# A nanobody against a predicted amidophosphoribosyltransferase

The surface covered by the nanobody consisted of a stretch of helix, a little β-strand and several adjoining loops on the target, a predicted amidophosphoribosyltransferase. Prolines, glycines and branched aliphatic residues made up much of it, interspersed with arginines.

The target sequence, possibly a single domain of the protein, was: MPPFSPPVARSLPAVPPVLAGWLADAASLLLPVSCAGCGAPDHVVCPACRVELAPRLATVRAAPVPVPVVVALEYGGAVARVLSAVKEHGRTDALRLLAPAMRAALSRTPAGRGPTDVAIVTMPSARAAVRRRGYRPVDLLVQSAGHRVRRPAGLVLIRAIADQAGLSAAERHTNLRGAMRASETLRGRRVLLVDDVLTTGSTLAEGCRAVSERGGIVVGATCLARTAKRKEIEGK

The starting nanobody was: QVQLVESGGGLVQAGGSLRLSCAASGSIFNLYYRGWYRQAPGKQRELVAAIYRSGMKIYADSVKGRFTLSRDNAKNTVYLQMNSLKPEDTAVYYCNVATDDDYWGQGTQVTVSS

Folding the sequences together gives this model.
Amino acid sequence: MPPFSPPVARSLPAVPPVLAGWLADAASLLLPVSCAGCGAPDHVVCPACRVELAPRLATVRAAPVPVPVVVALEYGGAVARVLSAVKEHGRTDALRLLAPAMRAALSRTPAGRGPTDVAIVTMPSARAAVRRRGYRPVDLLVQSAGHRVRRPAGLVLIRAIADQAGLSAAERHTNLRGAMRASETLRGRRVLLVDDVLTTGSTLAEGCRAVSERGGIVVGATCLARTAKRKEIEGK
Amino acid sequence: QVQLVESGGGLVQAGGSLRLSCAASGSIFNLYYRGWYRQAPGKQRELVAAIYRSGMKIYADSVKGRFTLSRDNAKNTVYLQMNSLKPEDTAVYYCNVATDDDYWGQGTQVTVSS
Repeated sequence: MPPFSPPVARSLPAVPPVLAGWLADAASLLLPVSCAGCGAPDHVVCPACRVELAPRLATVRAAPVPVPVVVALEYGGAVARVLSAVKEHGRTDALRLLAPAMRAALSRTPAGRGPTDVAIVTMPSARAAVRRRGYRPVDLLVQSAGHRVRRPAGLVLIRAIADQAGLSAAERHTNLRGAMRASETLRGRRVLLVDDVLTTGSTLAEGCRAVSERGGIVVGATCLARTAKRKEIEGK
Repeated sequence: QVQLVESGGGLVQAGGSLRLSCAASGSIFNLYYRGWYRQAPGKQRELVAAIYRSGMKIYADSVKGRFTLSRDNAKNTVYLQMNSLKPEDTAVYYCNVATDDDYWGQGTQVTVSS
């Protein structure tokens, strides 16, 4: 997938230097915005990109995850660019355009229809990434979809995670094994795990392991998007 | 759709045993887990034990070591063996089949006398 490249055409009219200073200050106060998906001017997410954000719900299995995963979007195109803008470029204003898909996926999950409350538990972010960004993208996504996020966090990373780029599914599973700890507050609780993108399922599988070790029950999982279709291994 | 038939409840003295059964009629698609919940008077319904499609089992802390969940896929049935019963185990026990749609049994009373 190509990196996000906003189409910026910087052609300013010829204005006196003092007036250019005032116009630049005024423009900064007017909150110039460009589409988080394609860079089109004057949109948080433009209409063309918003079409790609419309929910297309599916319930899928990822081999290491013991429950089916509800997903709303296919990762790619505008979905990938908007999500990257939220995660890497501070575009939290675009979360409201992802919220309908997340809300639809959360509503389909049976965990919310049971006779007892379900703890929504987001997959943890690395501490360094949270310090750099100042927010947890998956938490904000769940909040934008109208759900409370637990404090203190239901799952935390308890060791540094090596860069997963270039790792096989088996290597990712080994890399993540034992990397998380669940909060004691999840003991005896029904838990819905939530993440932004489903790839191999290794992160969700480790979340399931950690919750189960603490005495919680994972009753479902939800991801905003999944990566392009892969052939599942038959018979698992 | 899926119908659940529970059996095996009743009255038992403390320290005794009961075996609950939950047979499912119909095909189960997109199974998350099967298991048992219970609800005592004035309390919220709570999970007792669950078994994922993979066979992995989870127990509430209050019943670990005393209760055993098992399944017979050929009979489409799950069982809850309850040993060393205590008065605090007194509740209505509900079978649950969790899919995209939740299915629940009607409930069976378990009463443990002192």

Residues were numbered sequentially along each chain, without an antibody numbering scheme. Nothing was measured in the laboratory: every structure and every effect came from computation. Each mutant was compared with the parent sequence, meaning the best design at that point.

## CDR1 and CDR3

When R34M in CDR1 was modeled, the complex with the target was destabilized. Neither the starting nanobody nor the mutant could be placed reliably on the target, so no contact explained the difference. R34 was retained.

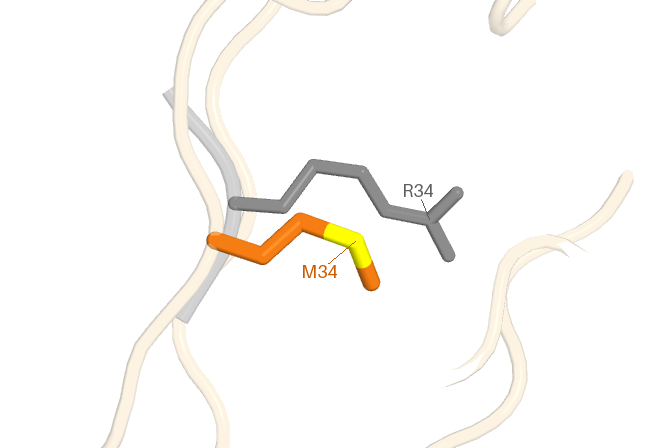
R34M is shown with the old side chain in gray and the new in orange; target residues, blue in close-ups, were too distant to be drawn here. These views use one predicted model apiece and draw its polar contacts as dashes; a bond that most other predictions lack is treated as absent in the text.

The predicted affinity of F29E/A98L was higher than that of the parent sequence. The nanobody now took a defined position, with L98 in CDR3 resting against target V219 and E29 in CDR1 making no lasting contact. Leucine plausibly supplied a hydrophobic contact beyond the reach of alanine, although the two changes were not tested separately. Both were carried forward.

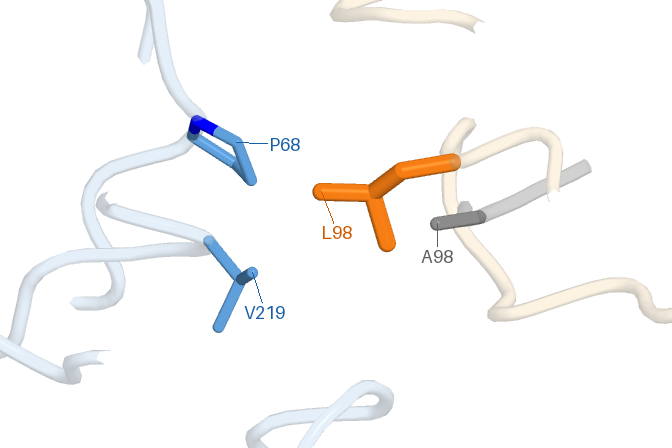
A98L is shown with target P68 and V219.

## CDR2 and its partners in CDR1 and CDR3

For Y52W/N96L, predicted binding moved sharply downward. In the parent sequence, Y52 in CDR2 lay against target P66 and V67 and hydrogen-bonded to the backbone of target V218, while N96 in CDR3 hydrogen-bonded to target R190. The mutant had no dependable binding mode and was discarded. Tryptophan is bulkier than tyrosine and lacks its hydroxyl, and the leucine side chain cannot form hydrogen bonds, so either change could have been responsible.

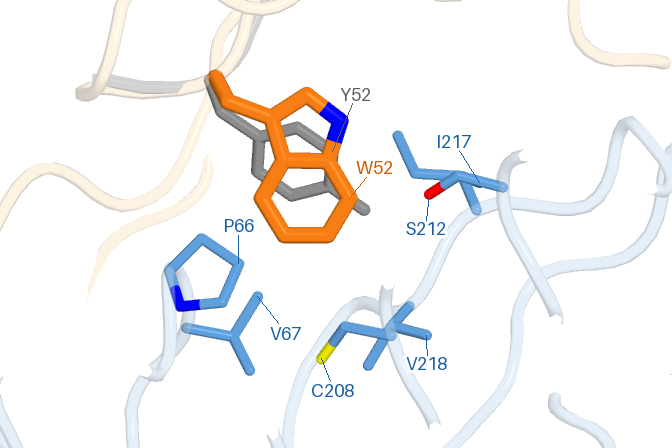
Y52W, laid onto the parent's pose, is shown among target P66, V67, S212, I217 and V218.

Y52R was evaluated alone, and its computed effect on binding was strongly unfavorable. With the ring that had met target P66 and V67 removed, the nanobody could no longer be positioned with confidence. A flexible, charged side chain was probably a poor substitute at a site that used both nonpolar packing and a backbone hydrogen bond. Y52 stayed.

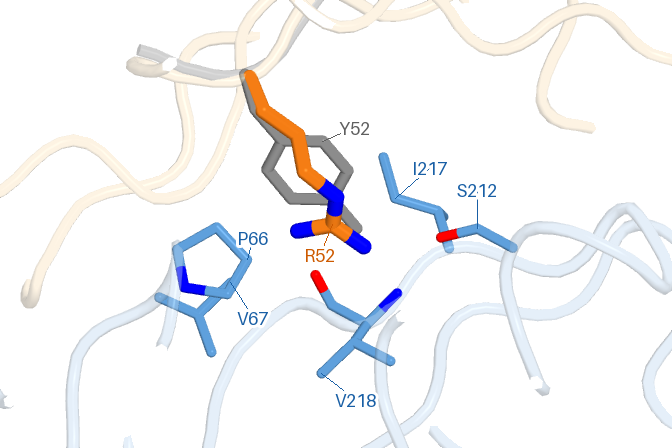
Y52R, superimposed on the parent's pose, appears with target P66, V67, S212, I217 and V218.

Predicted binding strength for Y32E/I58F was far lower than for the parent sequence. Binder Y32 had covered target V67 and P68, and binder I58 had lain against target S212 and I217, but the mutant gave no reliable complex. A carboxylate beside nonpolar residues or an oversized ring at position 58 might each have caused this. Neither change was kept.

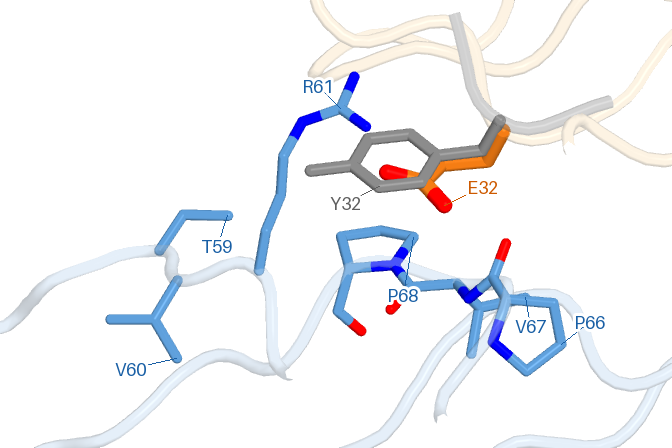
Y32E, overlaid on the parent's pose, is drawn near target R61, P66, V67 and P68.

## Contacts with target R61 and V219

When N30D in CDR1 was modeled, the stability of the complex was essentially unaffected. The asparagine had touched and hydrogen-bonded to target R61, whereas the aspartate found no steady partner despite its complementary charge. That contact therefore appeared to contribute little, and the parent sequence remained as it was.

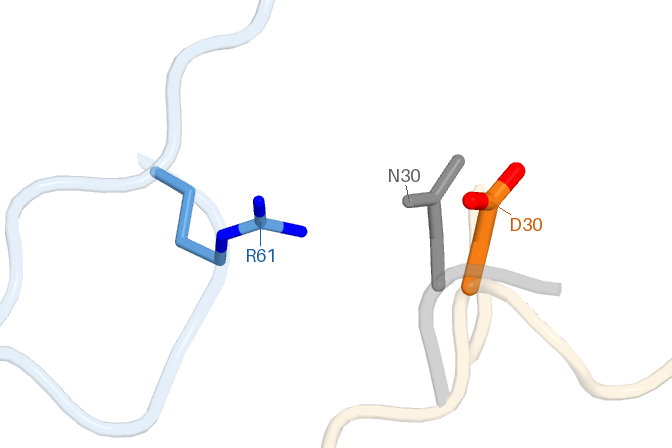
N30D is shown beside target R61.

The L98N mutant seemed, in the prediction, to have much lower affinity than the parent sequence. Exchanging the leucine that met target V219 for a polar residue of similar size left no well-defined complex. Since the designs with alanine here had also lacked one, the position probably needed a sizeable hydrophobic side chain. L98 was retained.

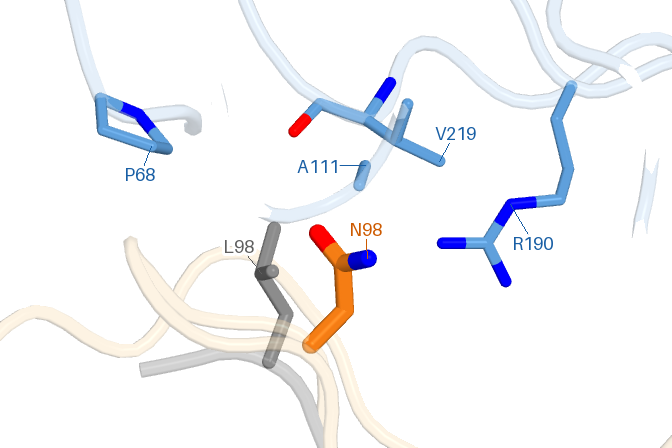
L98N, laid onto the parent's pose, appears with target P68, A111, R190 and V219.

## The target S212–V219 segment and R190

With I58T in CDR2, predicted binding moved sharply upward. Threonine kept the isoleucine's packing against target S212 and I217 and added hydrogen bonds to the backbone of target S212 and G216. Elsewhere, binder M56 reached target C208 and binder W104 reached target R190, while the salt bridge from binder D101 to target R113 disappeared. Either the hydroxyl or the smaller size could have improved the fit. This mutant became the parent sequence.

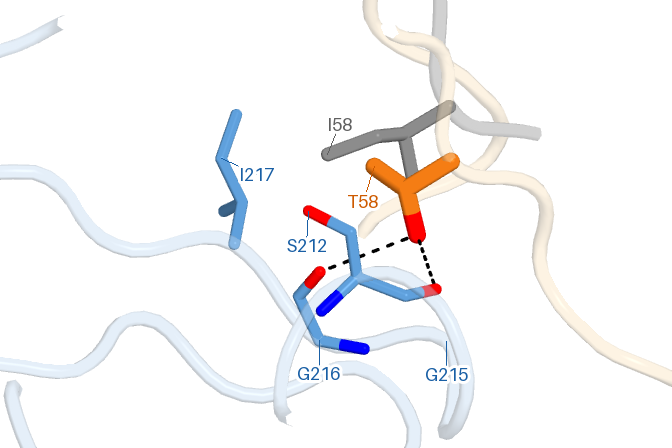
I58T is shown with target S212, G215, G216 and I217.

D102P in CDR3 was judged highly unfavorable for modeled binding. The aspartate had formed a salt bridge with target R190, and proline made no stable contact in its place. The hydrogen bonds from binder Y33 and N96 to the same arginine were also lost, as was the packing of binder T58 against target I217. D102 may have held R190 within a wider polar network, though proline could also have distorted the loop. The change was rejected.

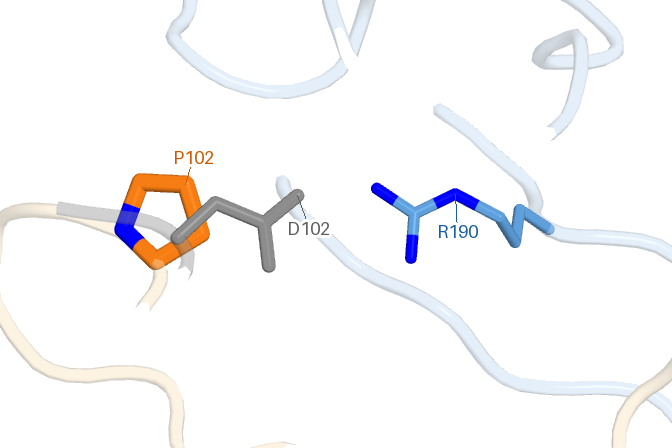
D102P is drawn beside target R190.

Computed binding strength for Y52N fell far below that of the parent sequence. Tyrosine had spanned target P66, V67 and I217 and bonded to the V218 backbone, none of which asparagine maintained. Binder Y33 also lost hold of target R190 and V219. New contacts, including binder T58 against target G215 and a salt bridge from binder D100 to target R61, did not compensate. As with Y52R, hydrogen-bonding ability without the ring seemed insufficient, and tyrosine was kept.

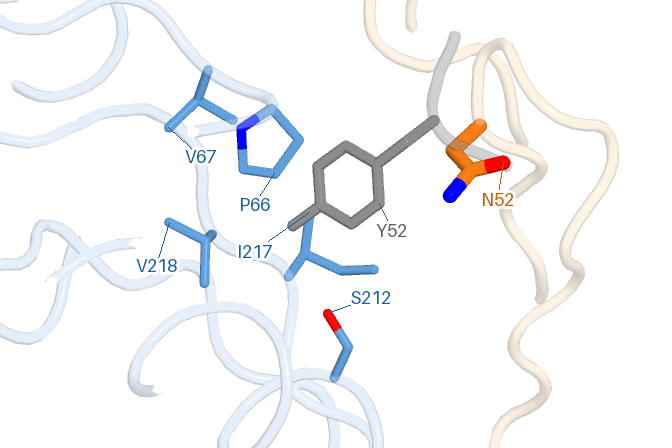
Y52N is shown among target P66, V67, S212, I217 and V218.

When Y33R/T58Y was modeled, the complex was greatly destabilized. Binder Y33 had hydrogen-bonded to target R190 while covering target I217 and V219, and binder T58 had fitted against target S212, G216 and I217. The mutant sat differently on the target, with R33 only grazing target R132 and R133, and Y58 lying on target G134. Repulsion from R190 or crowding at position 58 could have displaced it, but the two could not be distinguished. Both changes were dropped.

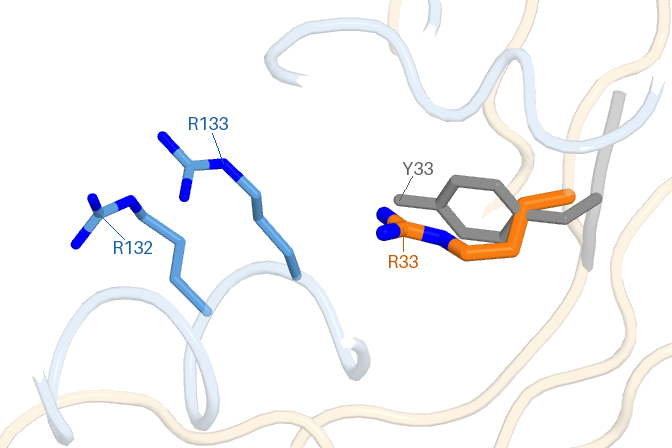
Y33R is shown with target R132 and R133, the parent nanobody having been laid onto the new pose.

The expected affinity of L31I/A50V was much lower than that of the parent sequence. Binder L31 had only brushed target R61, as binder A50 had target I217, yet the mutant could not be placed reliably. Such light contacts did not explain so large a loss, although there may have been no room for a β-branched residue at one of the positions. The parent sequence was unchanged.

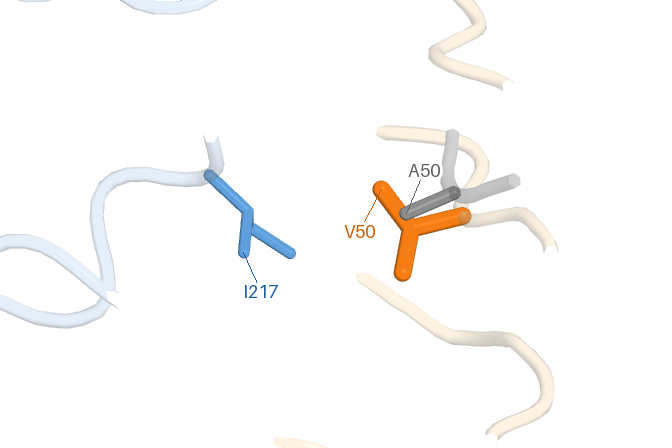
A50V is shown next to target I217.

## The target loops around P68 and G215

For Y32R in CDR1, the predicted shift in binding was strongly upward. Tyrosine had rested on target V67 and P68, whereas arginine lay along target P68 and P110 and hydrogen-bonded to the backbone of target V219. Binder Y52 gained a hydrogen bond to target S212 and packing against target V218, and framework Y37 met target P115, although binder W104 left target R190. Arginine probably suited the site because its long aliphatic stem could cover the prolines while it also donated a hydrogen bond. The change was carried forward.

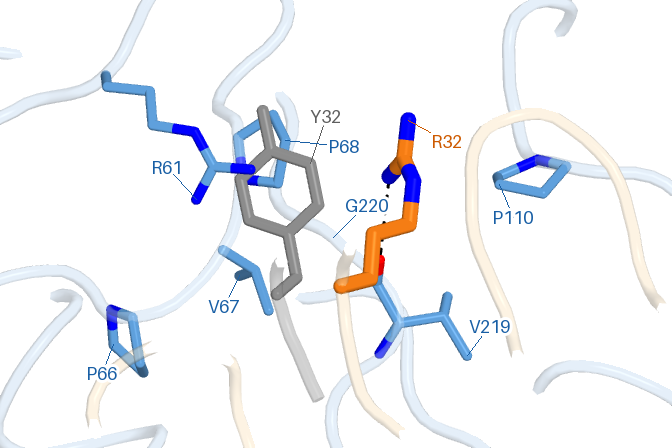
Y32R is drawn with target residues including V67, P68, P110, V219 and G220.

T58V was evaluated, and its predicted effect on binding was about neutral. Valine lost threonine's hydrogen bonds but packed against target S212, G215 and I217. Contacts from binder Y33 to target V219, and from binder Y37 and R45 to target P115, also lapsed. Because valine resembles threonine in shape, the earlier gain over isoleucine probably owed more to size than to the hydroxyl. T58 was retained.

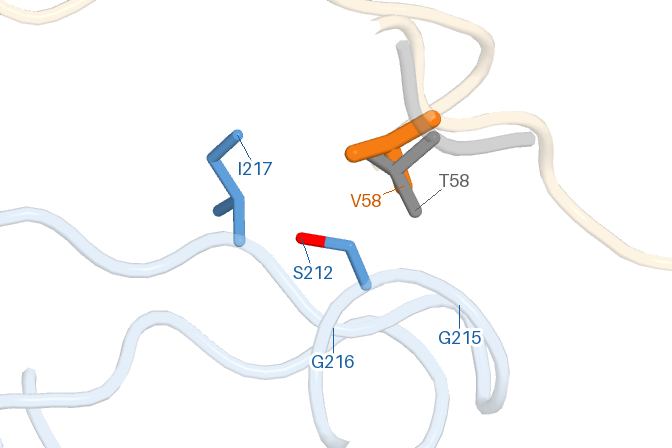
T58V is shown with target S212, G215, G216 and I217.

## The interface as a whole

The best design was F29E/Y32R/I58T/A98L, which had a confidently modeled interface and was predicted to bind far better than the starting nanobody.

Its sequence was: QVQLVESGGGLVQAGGSLRLSCAASGSIENLRYRGWYRQAPGKQRELVAAIYRSGMKTYADSVKGRFTLSRDNAKNTVYLQMNSLKPEDTAVYYCNVLTDDDYWGQGTQVTVSS

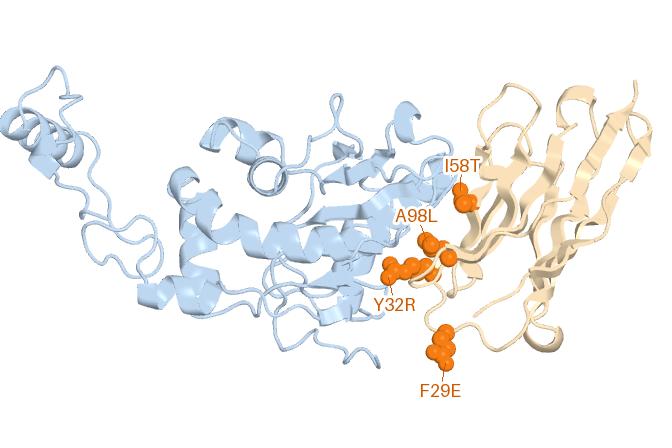
The whole final complex is shown with the target in pale blue, the binder in pale orange and the side chains that differ from the start as orange spheres.

The predictions favored a binder that covered the target's nonpolar P66–P68 and I217–V219 stretches while hydrogen-bonding to exposed backbone. On the binder, this meant tyrosine at position 52, arginine at 32, a hydrophobic residue such as leucine at 98, and a small β-branched residue, threonine or valine, at 58. They also favored keeping the polar network around target R190, formed by the acidic binder residue D102 together with Y33, Y37 and N96, although only D102 was changed alone. The side-chain contact from binder position 30 to target R61 appeared dispensable.

The changes to avoid, by these predictions, were loss of the ring at 52, a polar residue at 98 and proline at 102. On the weaker evidence of paired changes, they also argued against aromatic residues at 58, tryptophan at 52, glutamate at 32, arginine at 33, leucine at 96 and β-branching at 31 or 50.